# Refining a minibinder against Giardia ASF1

The target is the ASF1-like histone chaperone of Giardia intestinalis. Its site is a stretch of β-sheet, including V48, A94, N96 and the run from S104 to L114, bordered by loops carrying S92, L215 and K220.

Target sequence: MEQVILFDPPSIKVLNPETPFLEPLSLEVKLHLLEQLSSPLIWSVEYVDGISPEQSLIQVPIGPSAAQKLKFVLTVPPPTPSAISVSGLLTSAAYNITVQYKESYVWSTALYLLCTDTSGKHRPPVDEELSGDSIHTTEPDTDHSQDDEVASHLLEDESEDSENQTDDGSEAIDESSLQDSHPDTEPEIKKASLQPLQMGSKDIFSTFIKTVTLLSRETKQGIYTLGSNEAFS

The starting binder was a 78-residue miniprotein that met this site with its second and third helices.

Starting binder: NYIMSAEELFERAKELFEQLKEAVERGDKERSIELEDQINEVYMELKNNYGTTKPEIMSELKKLRRDAGGMILKLLAQ

Backbone model:
């Protein structure tokens, strides 16, 4: 339960915050080590979205080092396109940054990733499966900041919405009460509103621009807890 | 041993996420960022104690963390 403060909150600056998706991301890190480190700090970055498998992009050892101020740049390659669902990338994705010291994770943050396809061919999924009733009404989405989805309500035109949002998940398994005649009639609305699963490629993503944002956080020191990390895993 | 279980940590993250939805809905940018930071603290605790032994819960929390960030980004773009 004894804690050692290893460093003050890192300063991270995205050097190329708006750039083609397939270009590497450059992160400037300023780090004030408050302790002498007997092992390196392992800086890792991974790509995450809600659909695709996560991808480890880099792991970089920094140190061992005396207590001092350090500055370095992490160059983060793009994730492998063929392993990324296009809708996963367009919905919401992130680069997770983690720092390990002696097998313990001592600090973490996320860089949030918003992509747009400048060709216009691929767009984020809209809530058409809900008929735009509770969440979303179709709008031209090429404008900036117009697509903000506030948690419950969309832009103006859909001022009522509470009708069919809740009919989603529970396909009653043996509720045969509403049998028209053949359950084989596909629920066209559900199927038509789902974006087809499409995996990425260099060609598809060649027109994607990423905007990478660090939410302004300066709040957390890197803290190592003695005895919390036995050799496991 | 006062370390929360992985399931308890995930339940706490889900509770924080619901509060985040409410904060985003009312446009409270500062509270939203605070809640995302608290979700990150839960993520770190889960990763330190269960990162390799509970990969499915870890995966779900990563998705939840990403979704949190997406909501905040949309809010900040207003």
């Amino acid at each position: 339960m004894e804690q050692v403060i290893l460093f003050d909150p890192p300063s991270i600056k995205v050097l190329n915050p708006e750039t083609p998706f397939l270009e590497p991301l450059s992160l400037e890190v300023k780090l004030h080590l408050l302790e002498q480190l007997s092992s390196p700090l392992i800086w890792s970055v991974e790509y995450v979205d809600g659909i695709s498998p996560e991808q480890s992009l880099i792991q970089v050892p920094i140190g061992p080092s005396a207590a001092q101020k350090l500055k370095f740049v992490l160059t983060v390659p793009p994730p492998t396109p063929s392993a990324i669902s296009v809708s996963g990338l367009l919905t919401s994705a992130a680069y997770n940054i983690t720092v390990q010291y002696k097998e313990s994770y001592v600090w973490s943050t996320a860089l949030y990733l918003l992509c747009t396809d400048t060709s216009g061919k691929h767009r984020p999924p809209v809530d058409e499966e809900l008929s735009g009733d509770s969440i979303h009404t179709t709008e031209p989405d090429t404008d900036h900041s117009q697509d903000d989805e506030v948690a419950s309500h969309l832009l103006e035109d859909e001022s009522e919405d509470s009708e069919n949002q809740t009919d989603d998940g529970s396909e009653a398994i043996d509720e045969s009460s509403l049998q028209d005649s053949h359950p084989d009639t596909e629920p066209e609305i559900k199927k038509a509103s789902l974006q087809p699963l499409q995996m990425g490629s260099k060609d598809i993503f060649s027109t994607f621009i990423k905007t990478v944002t660090l939410l302004s956080r300066e709040t957390k020191q890197g803290i190592y807890t003695l005895g919390s990390n036995e050799a496991f895993s | 041993n006062y370390i929360m279980s992985a399931e308890e940590l995930f339940e706490r993250a889900k509770e924080l996420f619901e509060q985040l939805k409410e904060a985003v809905e009312r446009g409270d940018k500062e509270r939203s960022i605070e809640l995302e930071d608290q979700i990150n603290e839960v993520y770190m605790e889960l990763k330190n104690n269960y990162g390799t032994t509970k990969p499915e819960i870890m995966s779900e929390l990563k998705k939840l963390r990403r979704d949190a960030g997406g909501m905040i980004l949309k809010l900040l773009a207003q």

No design was made or assayed, so every structure and binding effect here is a prediction. Each trial changed the running best and was compared with it.

## Trial 1: N40→Y and G70→M

Together, N40→Y in helix 2 and G70→M in helix 3 were predicted to strengthen binding. Tyrosine preserved the asparagine's hydrogen bond to the target's S108 backbone and also reached its K220. Methionine rested against the target's Y112, where glycine had only grazed S92. The binder moved somewhat, and its E36 lost contact with Y112. Both larger side chains plausibly filled open space, though neither can be credited alone. The pair entered the running best.

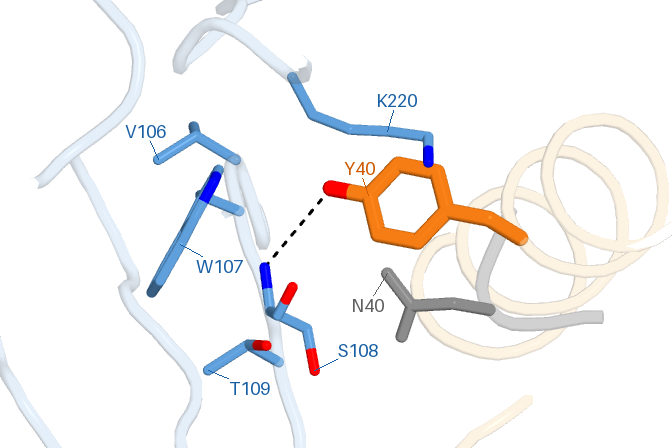
N40→Y beside the target's S108 and K220, with the old side chain gray, the new one orange and target residues blue. These views use one predicted model apiece and draw its polar contacts as dashes; the text follows the consensus of the predictions, so the two can differ.

## Trial 2: Y40→V

Y40→V gave a poorer predicted binder. Valine made no lasting contact, giving up the tyrosine's hold on the target's S108 and K220. It is probably too short, and its side chain cannot form hydrogen bonds. Y40 stayed.

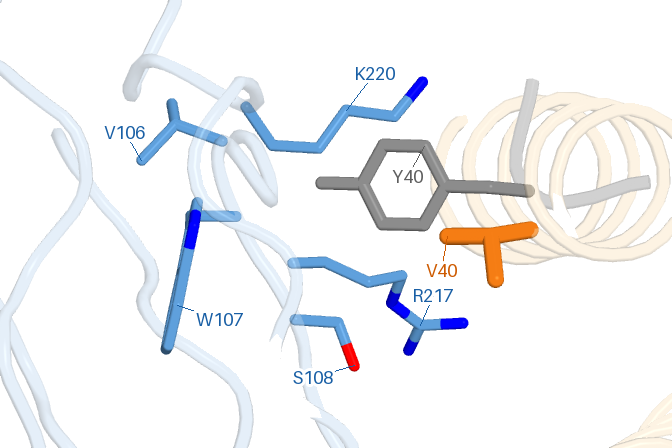
Y40→V near the target's S108 and K220.

## Trial 3: G69→V and M70→A

G69→V with M70→A left predicted binding about unchanged. The binder adopted a different orientation, in which alanine lost the methionine's contact with the target's Y112 while valine settled against Y112 and S92. One hydrophobic side chain may have stood in for its neighbor. Neither substitution was kept.

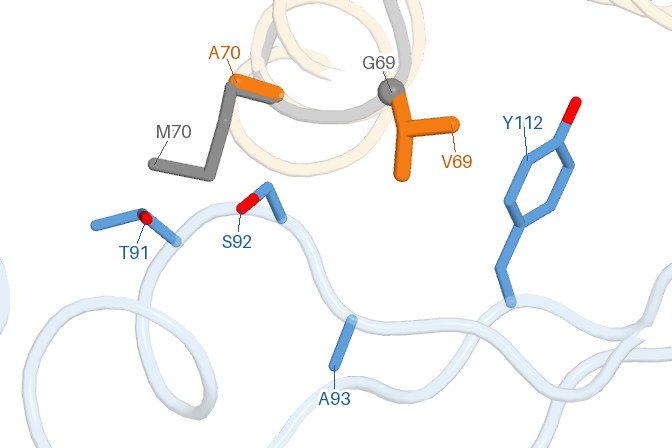
G69→V and M70→A near the target's S92 and Y112.

## Trial 4: M44→S and N48→H

Combining M44→S and N48→H in helix 2 was predicted to weaken binding greatly. M44 had lain across the target's Y105, V106 and W107, while N48 had hydrogen-bonded to S104 and the Y105 backbone. The variant could not be placed reliably, so its contacts are unknown. Disturbing both nonpolar and polar contacts on this strand probably cost too much, and the pair was dropped.

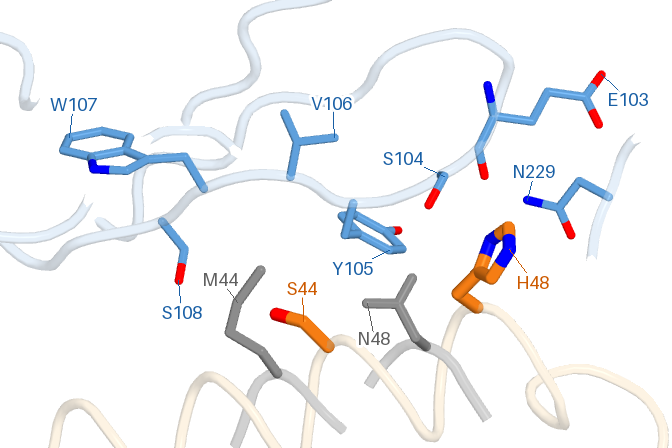
M44→S and N48→H along the target's S104 to W107.

## Trial 5: Y40→F and L76→Y

The variant with Y40→F and L76→Y was a much poorer predicted binder and was discarded. No dependable binding arrangement emerged. Phenylalanine lacks the hydroxyl with which Y40 presumably bonded to the target's S108 backbone. However, the bulkier residue at 76, where leucine had only brushed the target's L215, could also have been responsible.

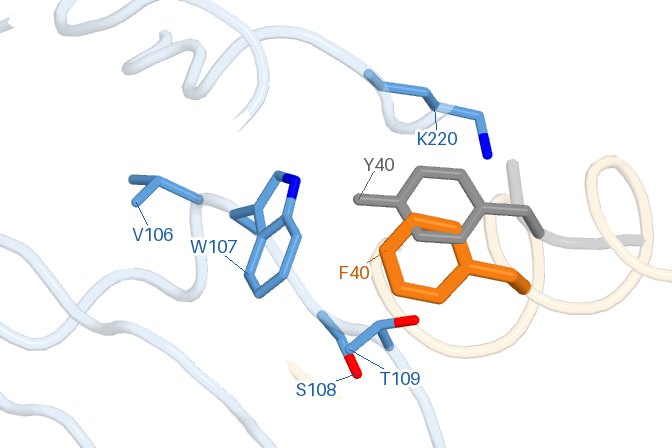
Y40→F near the target's S108 and K220.

## Trial 6: R66→S

Predicted binding weakened with R66→S in helix 3. Arginine had stretched over the target's D49, S92 and A94. Serine still hydrogen-bonded to S92, at its backbone, but covered none of that surface, suggesting that bulk mattered here. R66 was retained.

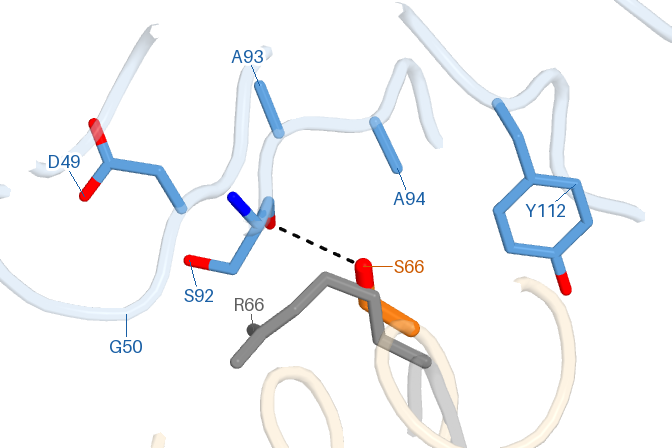
R66→S near the target's D49, S92 and A94.

## Trial 7: I33→K and M44→A

I33→K and M44→A, both in helix 2, were predicted to weaken binding sharply and were rejected. The model gave no trustworthy placement. I33 had touched the target's R217, which might repel a lysine, and alanine is probably too small to cover Y105 to W107 as methionine had. Either could explain the loss.

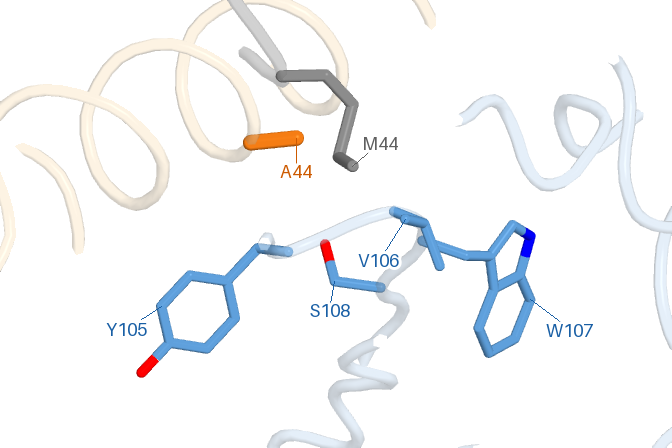
M44→A opposite the target's Y105, V106 and W107.

## Trial 8: N48→Q and R66→A

Pairing N48→Q with R66→A produced a poorer predicted binder. In a slightly displaced complex, glutamine still touched the target's Y105 but lacked the asparagine's hydrogen bonds, perhaps because it was too long. Alanine held only a bond from its own backbone to the target's S92, again leaving A94 without the arginine's cover. The running best stood.

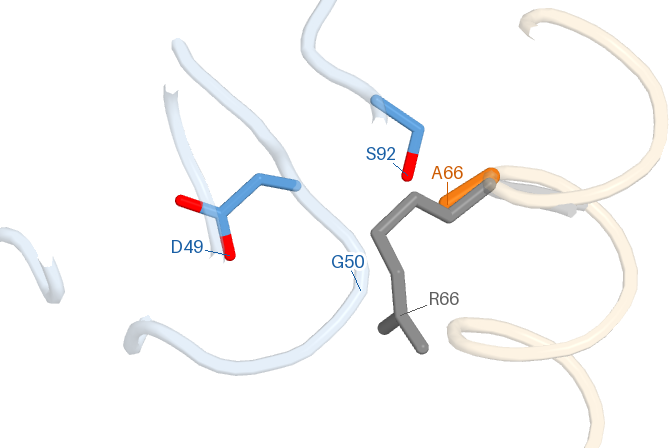
R66→A near the target's D49, G50 and S92.

## Trial 9: R66→I

R66→I was predicted to strengthen binding. Isoleucine gave up the arginine's contacts with the target's D49 and S92 but sat against A94 and Y112. New hydrogen bonds also appeared, from the binder's Y43 and R65 to the target's N96, and from the binder's D67 to S92. A compact hydrophobic side chain seems to suit this nonpolar patch, supplying bulk that serine and alanine lacked. I66 joined the running best.

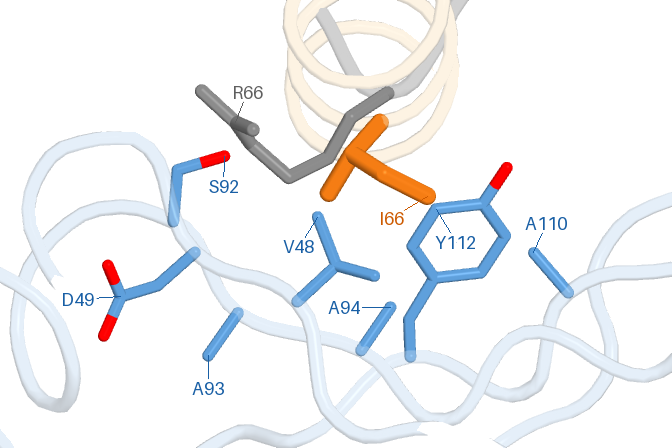
R66→I among the target's S92, A94 and Y112.

## Trial 10: Y43→Q and K63→V

A large drop in predicted binding followed Y43→Q in helix 2 and K63→V in helix 3. Glutamine did not reproduce the tyrosine's hydrogen bond to the target's N96, and the binder's R65 lost its bond there too. Valine touched the target's G50 as lysine had. This points toward position 43 without isolating it, and both substitutions were abandoned.

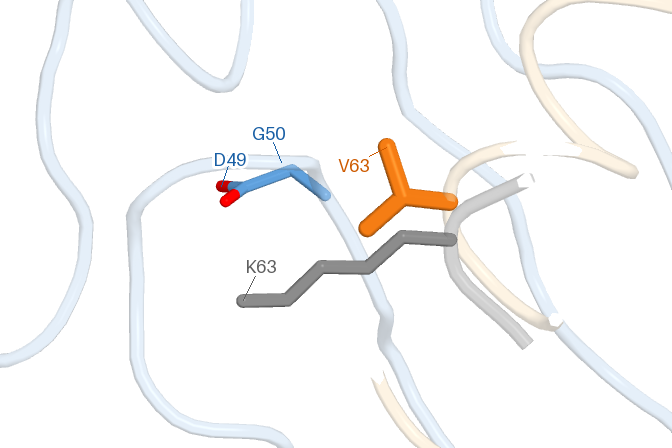
K63→V beside the target's D49 and G50.

## Trial 11: M44→S and S59→A

M44→S, this time with S59→A in helix 3, made a far poorer predicted binder and was not kept. Its position on the target was uncertain. Alanine cannot form the side-chain hydrogen bond that S59 had made to the target's E54. Still, every variant that shortened M44 had fared badly, which suggests that covering the target's Y105 to W107 was important.

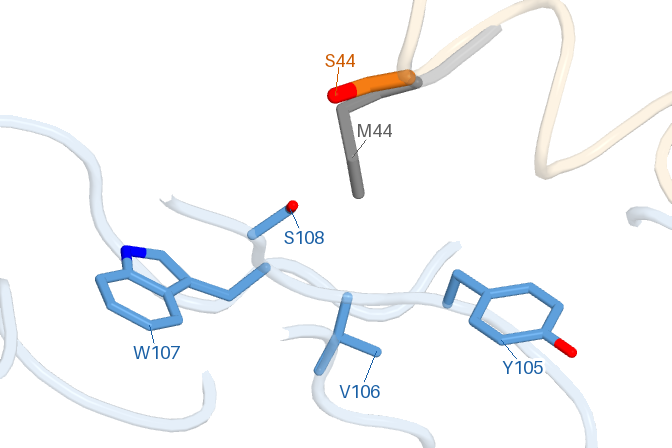
M44→S opposite the target's Y105, V106 and W107.

## Trial 12: I66→F and D67→T

The neighboring substitutions I66→F and D67→T were predicted to weaken binding substantially. The binder shifted, and phenylalanine lay against the target's V48, D49, G50 and S92 instead of A94 and Y112. Threonine lost the aspartate's hydrogen bond to S92. The ring may have been too large for the space isoleucine filled, although the lost bond could also matter. I66 and D67 remained.

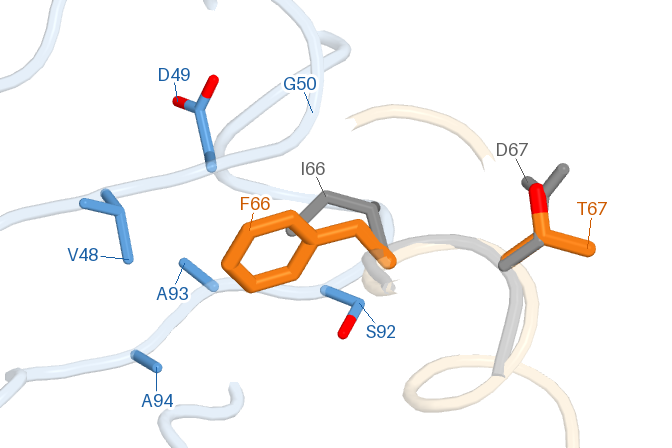
I66→F and D67→T near the target's V48, G50, S92 and A94.

## Trial 13: R65→L and L73→G

With R65→L and L73→G in helix 3, the design became a much poorer predicted binder. Leucine could not replace the arginine's hydrogen bonds to the target's N96 and S108, and only skimmed Y112. Glycine surrendered the contacts L73 had made with the target's Y112, T213 and L215, and may also have loosened the helix. Neither was carried forward.

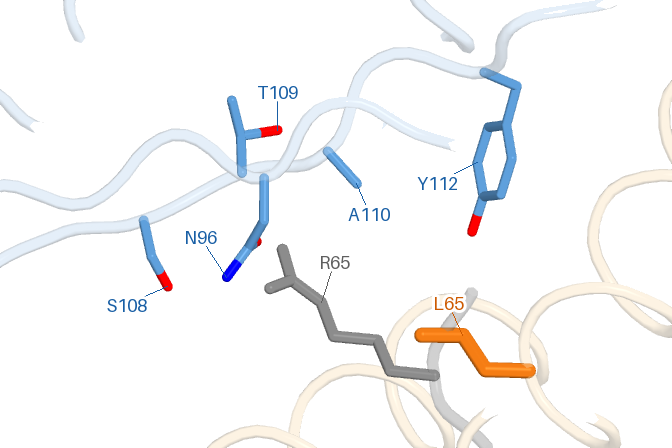
R65→L near the target's N96, S108 and Y112.

## Trial 14: K47→L and N49→R

K47→L and N49→R in helix 2 yielded a better predicted binder, and both entered the running best. Leucine kept the lysine's contact with the target's Y105 but lost T98. Arginine just reached the target's A231 and F232, where asparagine had made no stable contact. Leucine may be a better neighbor for an aromatic ring, but these small contact changes do not clearly explain the gain.

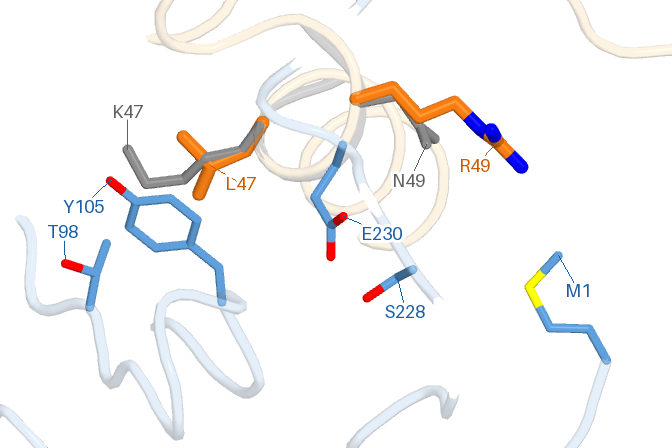
K47→L and N49→R near the target's T98, Y105 and E230.

## Trial 15: I33→T and T52→I

Predicted binding hardly moved with I33→T and T52→I. Neither helix 2 position held a persistent contact with the target before or after, which probably explains the tolerance. The running best was unchanged.

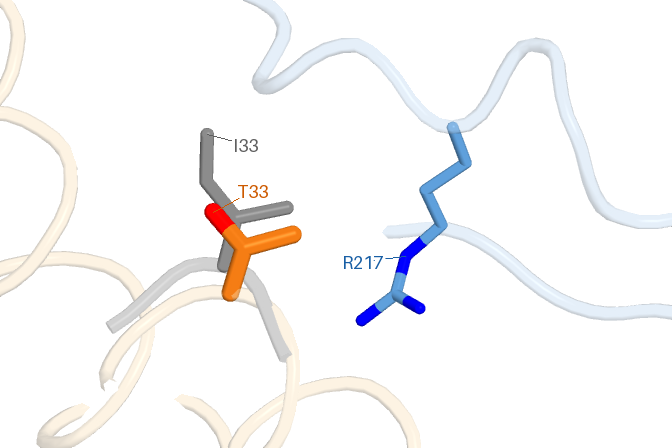
I33→T near the target's R217.

## Trial 16: E36→D and R65→V

E36→D with R65→V was predicted to weaken binding and was set aside. The shorter acid paired with the target's R217 instead of K220 and lost L215. Valine, like leucine earlier, could not hydrogen-bond to the target's N96 and S108. The binder also slid, drawing its M44 away from the target's Y105 and V106, so the loss may have had several causes.

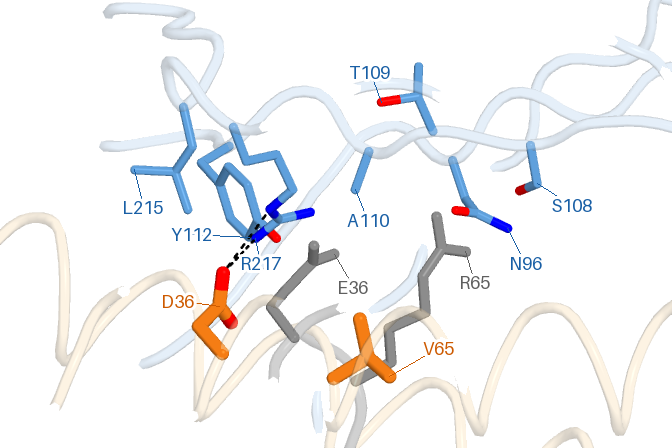
E36→D and R65→V near the target's N96, S108, L215 and R217.

## The final design

The overall best came from trial 14 and carried N40→Y, K47→L, N49→R, R66→I and G70→M. It was a far better predicted binder than the start, with a confidently modelled interface.

Final binder: NYIMSAEELFERAKELFEQLKEAVERGDKERSIELEDQIYEVYMELLNRYGTTKPEIMSELKKLRIDAGMMILKLLAQ

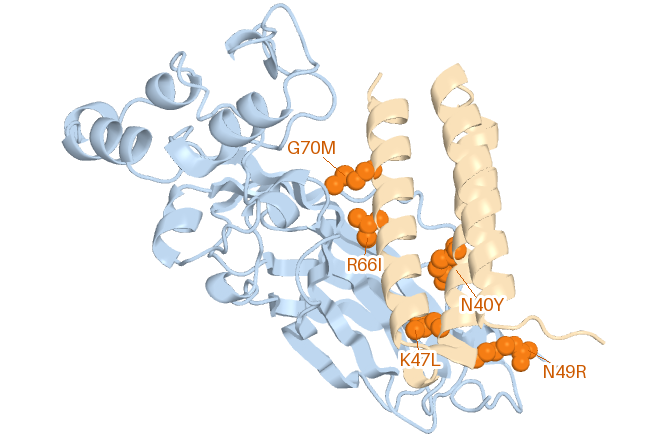
The final complex, with the target pale blue, the binder pale orange and side chains that differ from the start as orange spheres.

## What this target wants

On binder helix 2, the predictions favor a long hydrophobic side chain at 44, covering the target's Y105 to W107, with leucine at 47 alongside. They favor hydrogen-bonding residues of suitable reach around it: tyrosine at 40 for the target's S108 backbone, tyrosine at 43 for N96, and asparagine at 48 for S104 and the Y105 backbone. The binder's acidic E36 and D37 complement the target's K220.

On helix 3, they favor hydrophobic I66, M70 and L73 around the target's Y112, with arginine at 65 bonding to N96 and S108. At the edges, the binder's K62 pairs with the target's E46 and E54, and its D67 bonds to S92.

The predictions disfavor small side chains at 44, 66 and 73, nonpolar replacements at 40 and 65, and possibly an aromatic ring at 66. Only positions 40 and 66 were changed alone, so the other preferences are less certain.